Side-chain replacements in a minibinder directed at a GNAT family acetyltransferase

A surface that mixes nonpolar side chains, charged groups and exposed backbone poses a problem of compromise: a binder must cover the nonpolar parts without stripping water from polar groups that it cannot then pair. The site considered here, on a GNAT family acetyltransferase from Eubacteriales, spreads such a mixture over helices, strands and loops.

Target sequence: MGFVLETERLILRGWRDEDAPSLFKYASDERIGPVAGWLPHKDINYSRAVIRTIFAKDEVYAICIKGGGGNPVGSIGLTLKGSPERPLEEASAELGYWIGYPFWNHGYVTEAVKELMRHGFEDLGLETIVCGYFDGNDRSKRVQEKCGFTYRYTNENSNIPMLSEVRVEHMGMITRDEYYSIRLIQG

Starting minibinder, 66 residues: MSRRRRRIIRRLRRHLLRRIGSDAAAAEFARAIYREFEPDFEGLDGPPTDAEVREAVAEFFERHRF

A model of the two together, with the target as the first chain:
């Protein structure tokens, strides 16, 4: 199966079909999906479909709080980029995440992101990690800043197909050299 | 909307249903996939092949995460 990653308060593990009720519980909240560029989940069967498709790939993790019964409260992952014909993309990934509304403002996302960065640079040998945030998403901007991402450019016309929208998206990056210079201790 | 758009969405939905098992969810993904690759689908000389449908679905799921 995939990796199981651990932080002070979190277990990050692969998604399972039996997680669908927990996924639905939080992903149905209108405050979550639309901010991150996706529609609120309509029912448990939709959440199960997401687990079987979008989450059924390497480096997508369920965020589980230790002592919380093993049920996921959010998602975090690295979308690995590249092919043998495109070496720069072979060594990069895009980071994405969300967490259930009750768990906002507890530092959980920052903690999870730092572990994904450690894993990406140290275990996977990545050269760069990129992460975007939509204009106005101050919480995601602050998470990126705390984790050492630096602004690189803005995409004025980021297409959000699931919402039939176009948004302004700010793109941050951290390089392998920058990561090791900072060395995220809590990882 | 257009007859071509509806036919392509039905093809995508049918393909997705085999993997997903929920017709409502498959329909939602099919519409999202069509929207993302609309220029490619509308640029074809005829209906997409089964391989083209599979490739669009696979590419969509490679690109997206939640």
């Amino acid at each position: 199966m995939g990796f199981v990653l651990e932080t002070e308060r979190l277990i990050l593990r692969g998604w399972r079909d039996e997680d669908a009720p927990s996924l639905f519980k939080y992903a149905s909240d209108e405050r979550i999906g639309p901010v991150a560029g996706w529609l609120p989940h309509k029912d448990i069967n939709y959440s199960r479909a997401v687990i079987r498709t979008i989450f059924a790939k390497d480096e997508v993790y369920a965020i589980c709080i230790k002592g919380g019964g093993g049920n996921p409260v959010g998602s975090i992952g690295l979308t690995l980029k590249g092919s043998p014909e495109r070496p720069l993309e072979e060594a990069s990934a895009e980071l994405g995440y969300w967490i259930g509304y009750p768990f906002w403002n507890h530092g959980y996302v920052t903690e999870a992101v730092k572990e994904l960065m450690r894993h990406g640079f140290e275990d996977l040998g990545l050269e760069t990690i990129v992460c975007g945030y939509f204009d106005g998403n101050d919480r995601s901007k602050r998470v990126q800043e705390k984790c050492g991402f630096t602004y690189r450019y803005t995409n004025e016309n980021s297409n959000i197909p699931m919402l039939s929208e176009v948004r302004v998206e700010h793109m941050g990056m951290i390089t392998r050299d920058e990561y090791y210079s900072i060395r995220l201790i809590q990882g | 909307m257009s007859r071509r758009r509806r036919r392509i969405i039905r093809r995508l939905r049918r393909h997705l249903l085999r993997r997903i098992g929920s017709d409502a969810a498959a329909a939602e993904f099919a519409r999202a996939i069509y929207r993302e690759f609309e220029p490619d689908f509308e640029g074809l000389d005829g209906p997409p092949t089964d391989a083209e449908v599979r490739e669009a679905v696979a590419e969509f799921f490679e690109r997206h995460r939640f």

All structures and outcomes below are computed predictions, and none has been tested by experiment. Each step makes one or more script-chosen replacements in the incumbent, the best design so far, and compares the variant with it. Replacements always refer to the binder. The first incumbent is the starting design, which cannot be placed on the target with confidence.

1. Phe66Trp enlarges the aromatic residue at the binder's C terminus, whose contacts in the starting design are unknown. The predicted interaction between the target and the Phe66Trp variant is essentially unaffected. The variant also lacks a reliable placement, so little can be learned about how the larger ring fits. The incumbent stays.

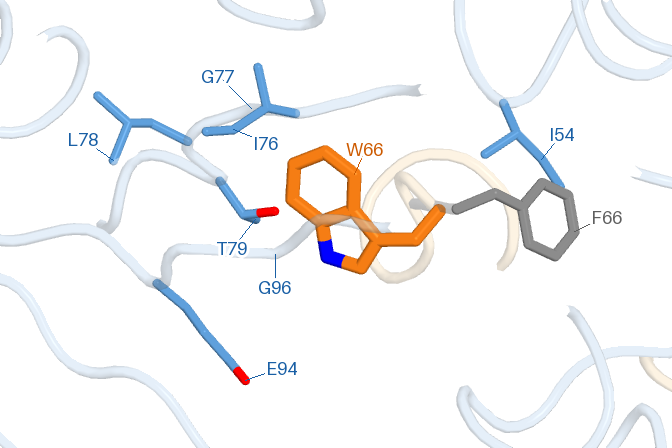
Phe66Trp with target residues including Ile76, Gly77, Leu78 and Gly96; in the close-ups, the old side chain is gray, the new one orange and the target's residues blue. Here and below, any dashes link polar atoms that lie close in one sampled model; the text counts only contacts that most of the models share.

2. Phe61Asp + Phe66Arg exchanges phenylalanines in helix 3 and the terminal loop, neither with known partners, for charged residues. Once the pair is introduced, the design is predicted to become a weaker binder, and it is set aside. No dependable pose emerges. Loss of nonpolar surface may be responsible, but the two effects cannot be separated.

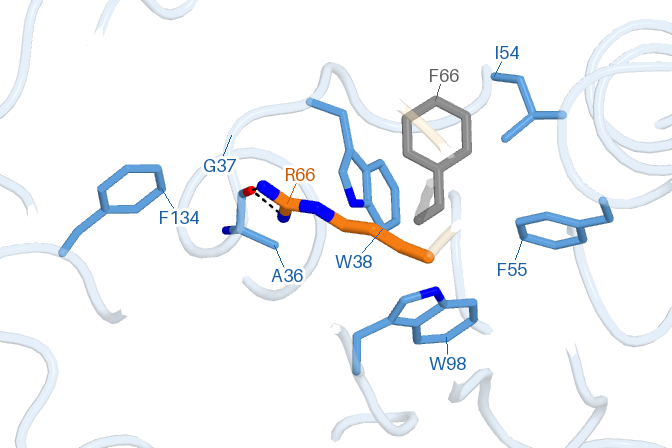
Phe66Arg with target residues including Trp38, Phe55, Trp98 and Phe134.

3. Glu62Lys reverses a charge in helix 3, where the glutamate has no assignable contacts. Modeling suggests that, upon Glu62Lys, affinity for the target stays about the same. The binding geometry remains uncertain, and the replacement is not kept.

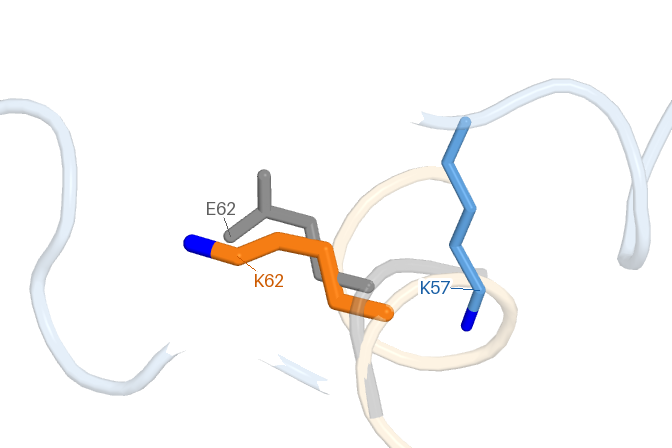
Glu62Lys with target Lys57.

4. Phe61His + Phe66Arg puts a polar ring and a cation in place of the same two phenylalanines, whose partners are still undefined. The modeled interaction between the target and this variant suffers, and the incumbent stays. There is no trustworthy structure to explain why. Phe66Arg is shared with step 2, but both variants also alter position 61, so arginine cannot be singled out.

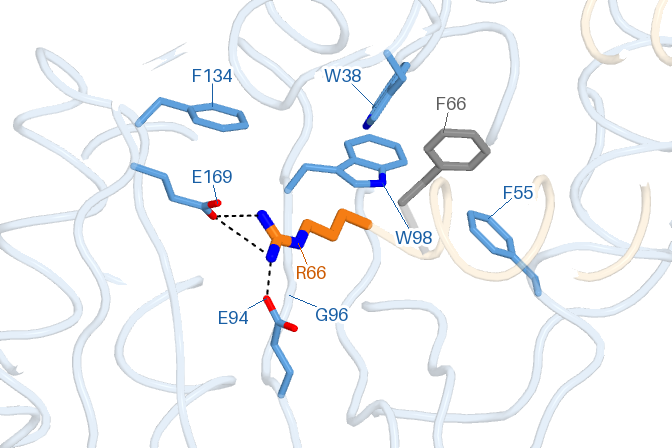
Phe66Arg with target residues including Trp38, Glu94, Trp98 and Glu169.

5. Arg5Glu reverses a charge in the arginine-rich helix 1, at a position with no established target contact. Once Arg5Glu is introduced, the design is expected to bind neither more tightly nor more weakly. Its placement is still unresolved, and the replacement is dropped.

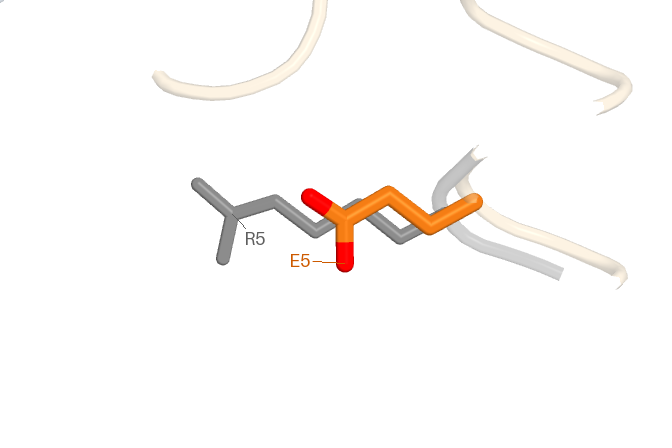
Arg5Glu, with no target residue near enough to be drawn.

6. Arg19Trp trades a flexible cation further along helix 1, again without known contacts, for a bulky aromatic group. Modeling suggests that, upon Arg19Trp, the binder loses affinity for the target. Without a credible pose the cause remains open, and Arg19 is retained.

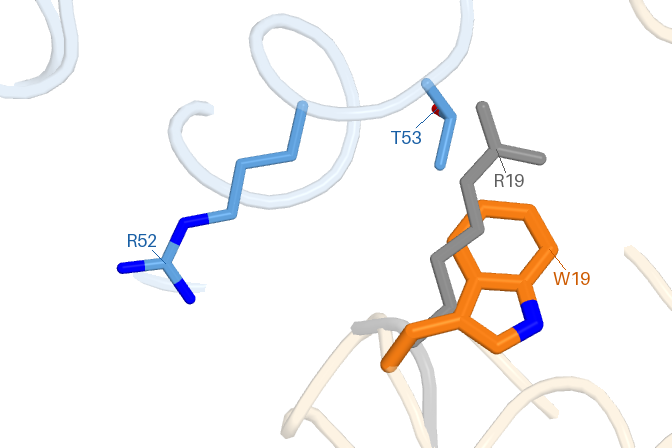
Arg19Trp with target Arg52 and Thr53.

7. Phe61Ile substitutes a branched aliphatic side chain for the helix 3 ring, which has no defined partners. The predicted interaction between the target and the Phe61Ile variant benefits greatly. The binder now adopts a well-defined pose, in which Ile61 rests against target Thr53 and Lys57 and makes a backbone hydrogen bond to Lys57. A compact nonpolar group probably fits against the threonine methyl and the lysine's hydrocarbon stem more easily than a broad ring does. This variant becomes the incumbent.

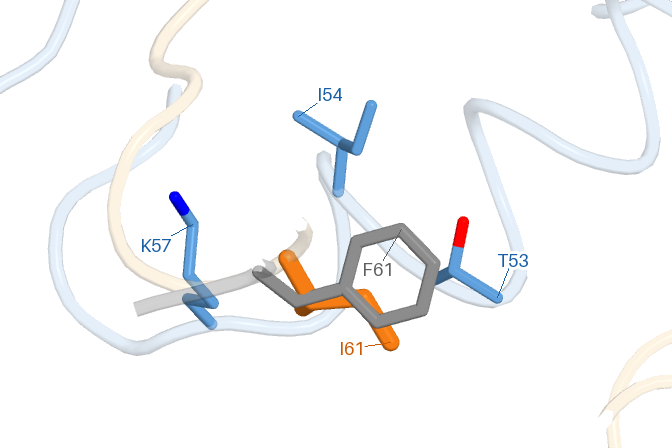
Phe61Ile with target Thr53, Ile54 and Lys57.

8. Phe37Leu shrinks a helix 2 residue that makes no persistent contact with the target. Once Phe37Leu is introduced, the design becomes a weaker binder in the prediction, and it is not kept. Leu37 has no lasting contact either, yet binder Phe29 leaves target Val50, while binder His64, Arg65 and Phe66 gain contacts with target Met162, Glu169 and Phe55, respectively. Phe37 may support the binder's own helix packing and so shape the interface indirectly.

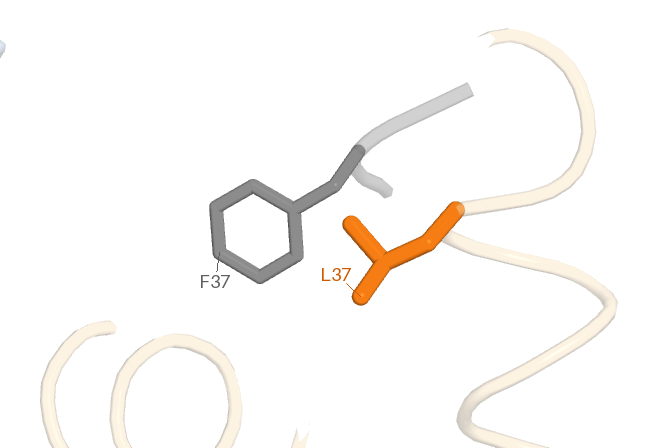
Phe37Leu, with no target residue within drawing distance.

9. Arg35Thr + Ile61Glu alters an arginine that hydrogen bonds to the backbone of target Met162 and the isoleucine lying against target Thr53 and Lys57. Modeling suggests that, upon these replacements, the binder loses much of its affinity. Thr35 has no steady partner. Glu61 touches target Thr53, Ile54 and Lys57 and forms a salt bridge with the lysine, but binder Glu62 and His64 lose their backbone hydrogen bonds to it. The new ion pair apparently cannot offset the lost bonds and the cost of partly burying a carboxylate, although neither replacement is isolated. Both are discarded.

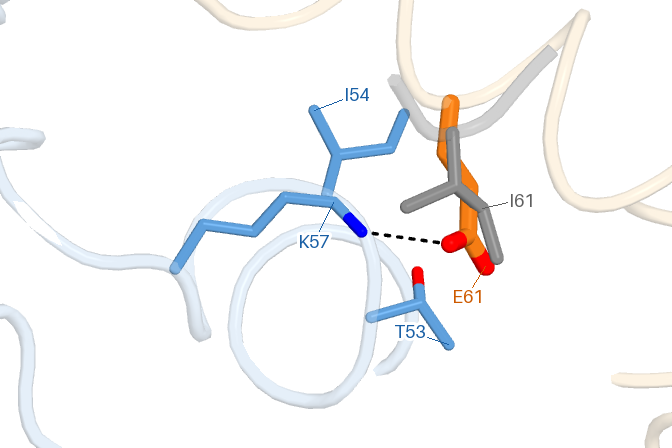
Ile61Glu with target Thr53, Ile54 and Lys57.

10. Glu36Arg + Phe60Leu changes a glutamate that lies against target Pro161 and a phenylalanine that contacts target Ile54 and Met162. The computed interaction between the target and this variant suffers severely. The binder can no longer be placed reliably, so the incumbent stays. Disturbed packing around target Pro161 and Met162 is a plausible cause, and either replacement could contribute.

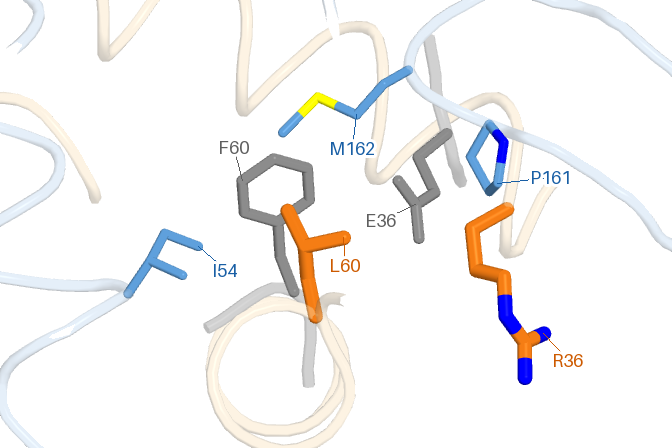
Glu36Arg + Phe60Leu with target Ile54, Pro161 and Met162.

11. Phe60Met changes only the ring that spans target Ile54 and Met162. Once Phe60Met is introduced, the design is predicted to become a far weaker binder, and it is set aside. The defined pose again disappears. Methionine is also nonpolar, which suggests that hydrophobicity is insufficient here and that a rigid, flat ring is needed to bridge these separate segments of the target.

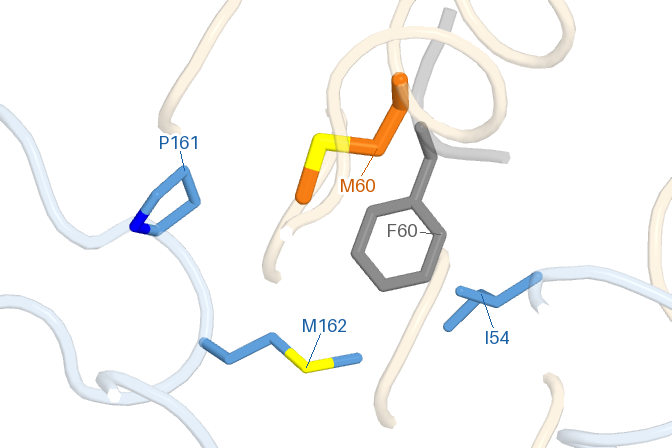
Phe60Met with target Ile54, Pro161 and Met162.

12. Glu28Ser + Phe29Met alters neighbors in helix 2. Glu28 touches target Tyr46 and forms a salt bridge with target Lys42, while Phe29 covers target Tyr46, Ala49, Val50 and Ile54. Modeling suggests that, upon these replacements, the binder gains a great deal of affinity. The pose shifts: Ser28 hydrogen bonds to target Asp43 and sits against Asn45 and Tyr46, and Met29 retains target Tyr46, Ala49 and Val50. Binder Ala25, Ala32 and Arg35 now reach target Ala49, Tyr46 and Leu39, respectively, although binder Arg65 loses its salt bridge to target Glu94 and binder Glu62 its backbone bond to target Lys57. The slimmer side chains may let helix 2 settle closer to the target. Credit belongs to the pair, and both are carried forward.

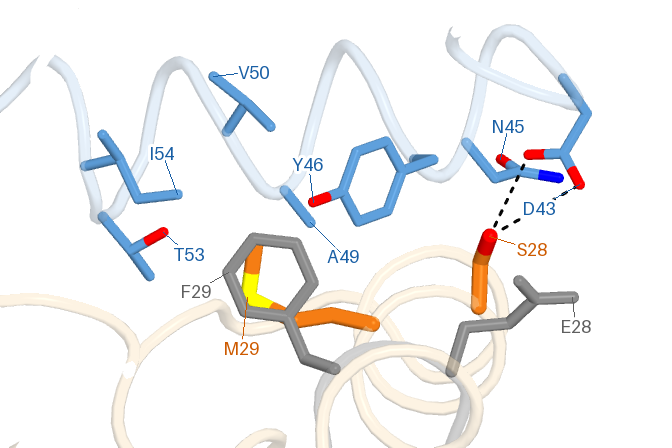
Glu28Ser + Phe29Met with target residues including Asp43, Asn45, Tyr46, Ala49 and Val50.

13. Ile61Tyr places an aromatic ring where isoleucine now touches target Thr53 and makes a backbone hydrogen bond to target Lys57. The predicted interaction between the target and the Ile61Tyr variant suffers. Tyr61 contacts target Thr53 and Ile54 but lacks the backbone bond, and binder His64 loses its hold on target Ile54 and Lys57. In keeping with step 7, a large ring seems to displace the adjoining binder loop. Ile61 is retained.

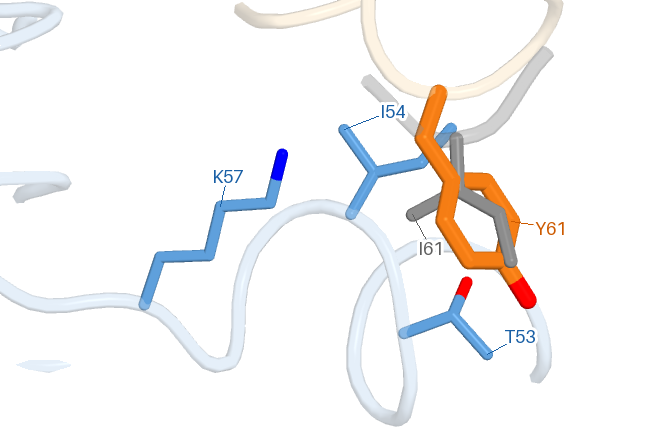
Ile61Tyr with target Thr53, Ile54 and Lys57.

14. Phe66Tyr adds a hydroxyl to the terminal ring, which lies on the target strands at Val60, Ile76, Gly77, Leu78 and Gly96; the residue also makes a backbone hydrogen bond to target Trp98. Once Phe66Tyr is introduced, the design is expected to bind about as tightly as before. Tyr66 keeps that bond and the Gly96 contact, and leans on target Trp98 in place of the other strand residues. This region appears to accommodate either ring, and the incumbent stays.

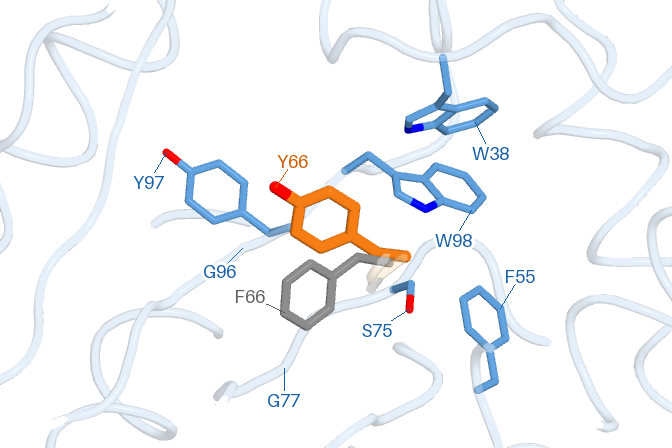
Phe66Tyr with target residues including Trp38, Gly77, Gly96 and Trp98.

15. Ser28His + Arg65Gln changes the serine that bonds to target Asp43 and touches Asn45 and Tyr46, along with an arginine that bonds to target Thr79 near the like charge of target Lys57. Modeling suggests that, upon these replacements, affinity falls sharply. His28 contacts target Lys42 and Tyr46 without the Asp43 bond, and binder Ala32 and Arg35 lose the packing gained in step 12. Gln65 keeps the Thr79 bond and adds others to the backbone of target Glu94 and Gly96. Histidine may be wedging helix 2 away, but the pair leaves this unproven. Neither is kept.

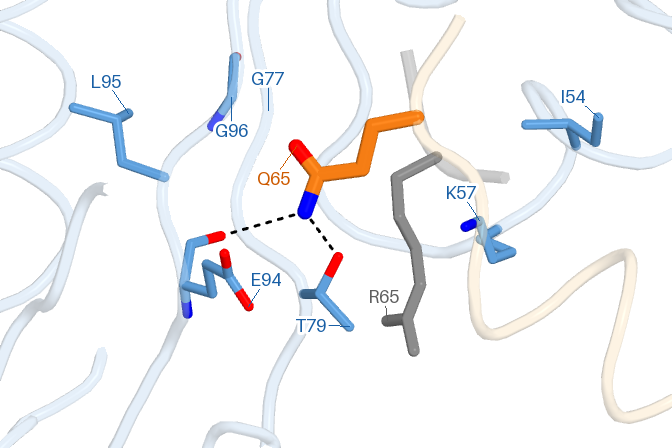
Arg65Gln with target residues including Lys57, Thr79, Glu94 and Gly96.

16. Ser22Asp adds a negative charge to the loop before helix 2, where serine only grazes target Arg52. The modeled interaction between the target and the Ser22Asp variant benefits. Asp22 makes marginal contact with target Arg48 and Arg52, and binder Ala25 gains packing against Arg48. No salt bridge appears, so longer-range attraction to the arginines is a likely contributor. This variant becomes the incumbent.

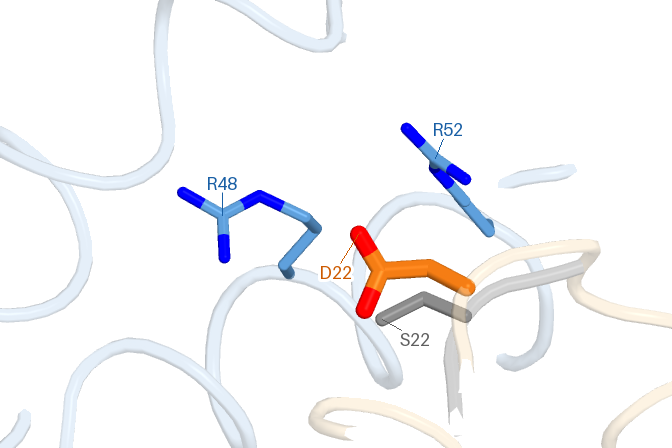
Ser22Asp with target Arg48 and Arg52.

17. Arg31Ala truncates a helix 2 arginine that just brushes target Asp43. Once Arg31Ala is introduced, predicted binding is neither appreciably tighter nor weaker. Ala31 has only glancing contact with target Lys42, suggesting a peripheral position that contributes little. The replacement is not adopted.

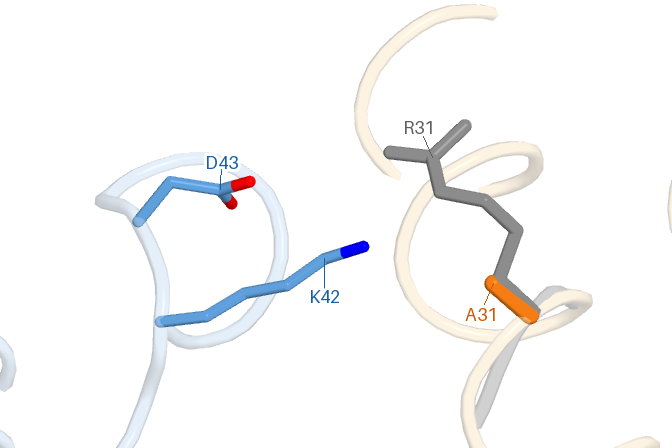
Arg31Ala with target Lys42 and Asp43.

18. Ile61Val shortens by one carbon the residue that touches target Thr53 and makes a backbone bond to target Lys57. Modeling suggests that, upon Ile61Val, the binder retains its affinity for the target. Val61 preserves both contacts, and binder Arg65 regains its salt bridge with target Glu94 without evident net benefit. A compact, beta-branched shape seems to matter more than exact length. The incumbent stays.

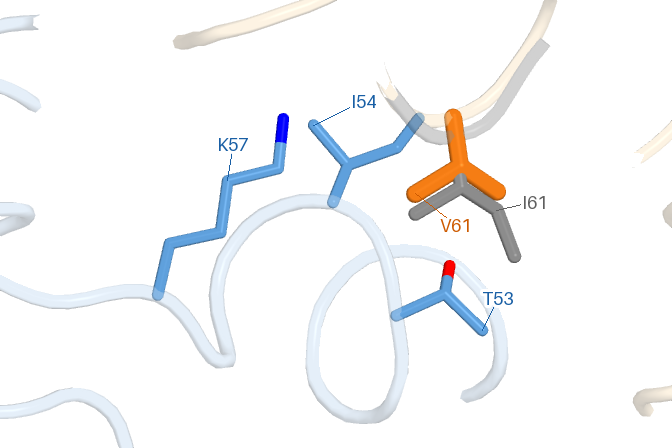
Ile61Val with target Thr53, Ile54 and Lys57.

The best design overall is Ser22Asp + Glu28Ser + Phe29Met + Phe61Ile. It has a confidently modeled interface and is predicted to bind far better than the starting design.

Final sequence: MSRRRRRIIRRLRRHLLRRIGDDAAAASMARAIYREFEPDFEGLDGPPTDAEVREAVAEFIERHRF

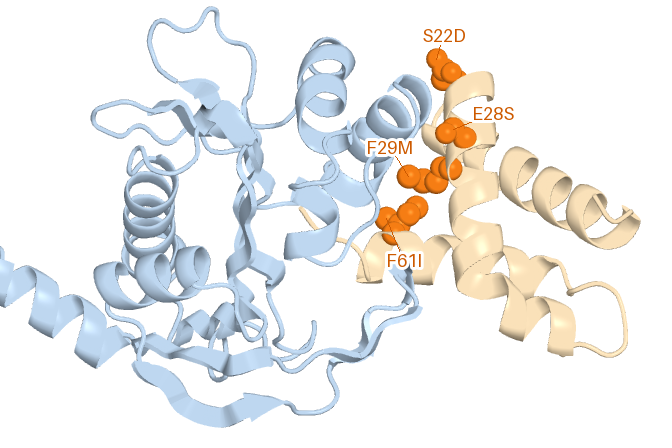
The whole final complex, with the target pale blue, the binder pale orange and the side chains that differ from the start as orange spheres.

The predictions favor a binder whose helix 2 lies close against the target helix around Tyr46 and Ala49. Small residues at binder positions 25 and 32 suit this face, as does a small hydrogen-bonding serine at 28 paired with a flexible, nonpolar methionine at 29. An acidic residue at 22 complements target Arg48 and Arg52. In helix 3, the preference is for phenylalanine at 60, against target Met162, and isoleucine or valine at 61, against target Thr53. The binder's tail completes the interface, with His64 bonding to target Lys57, Arg65 to target Thr79, and phenylalanine or tyrosine at 66 resting on the target strands.

The predictions disfavor large rings at binder position 61, methionine at 60 and leucine at 37, as well as tryptophan at 19 in the starting design. Less certainly, because they come only in pairs, they disfavor acidic residues at 61 and histidine at 28. Overall, they favor close steric fit and a preserved backbone hydrogen bond from binder His64 to target Lys57 over the addition of salt bridges.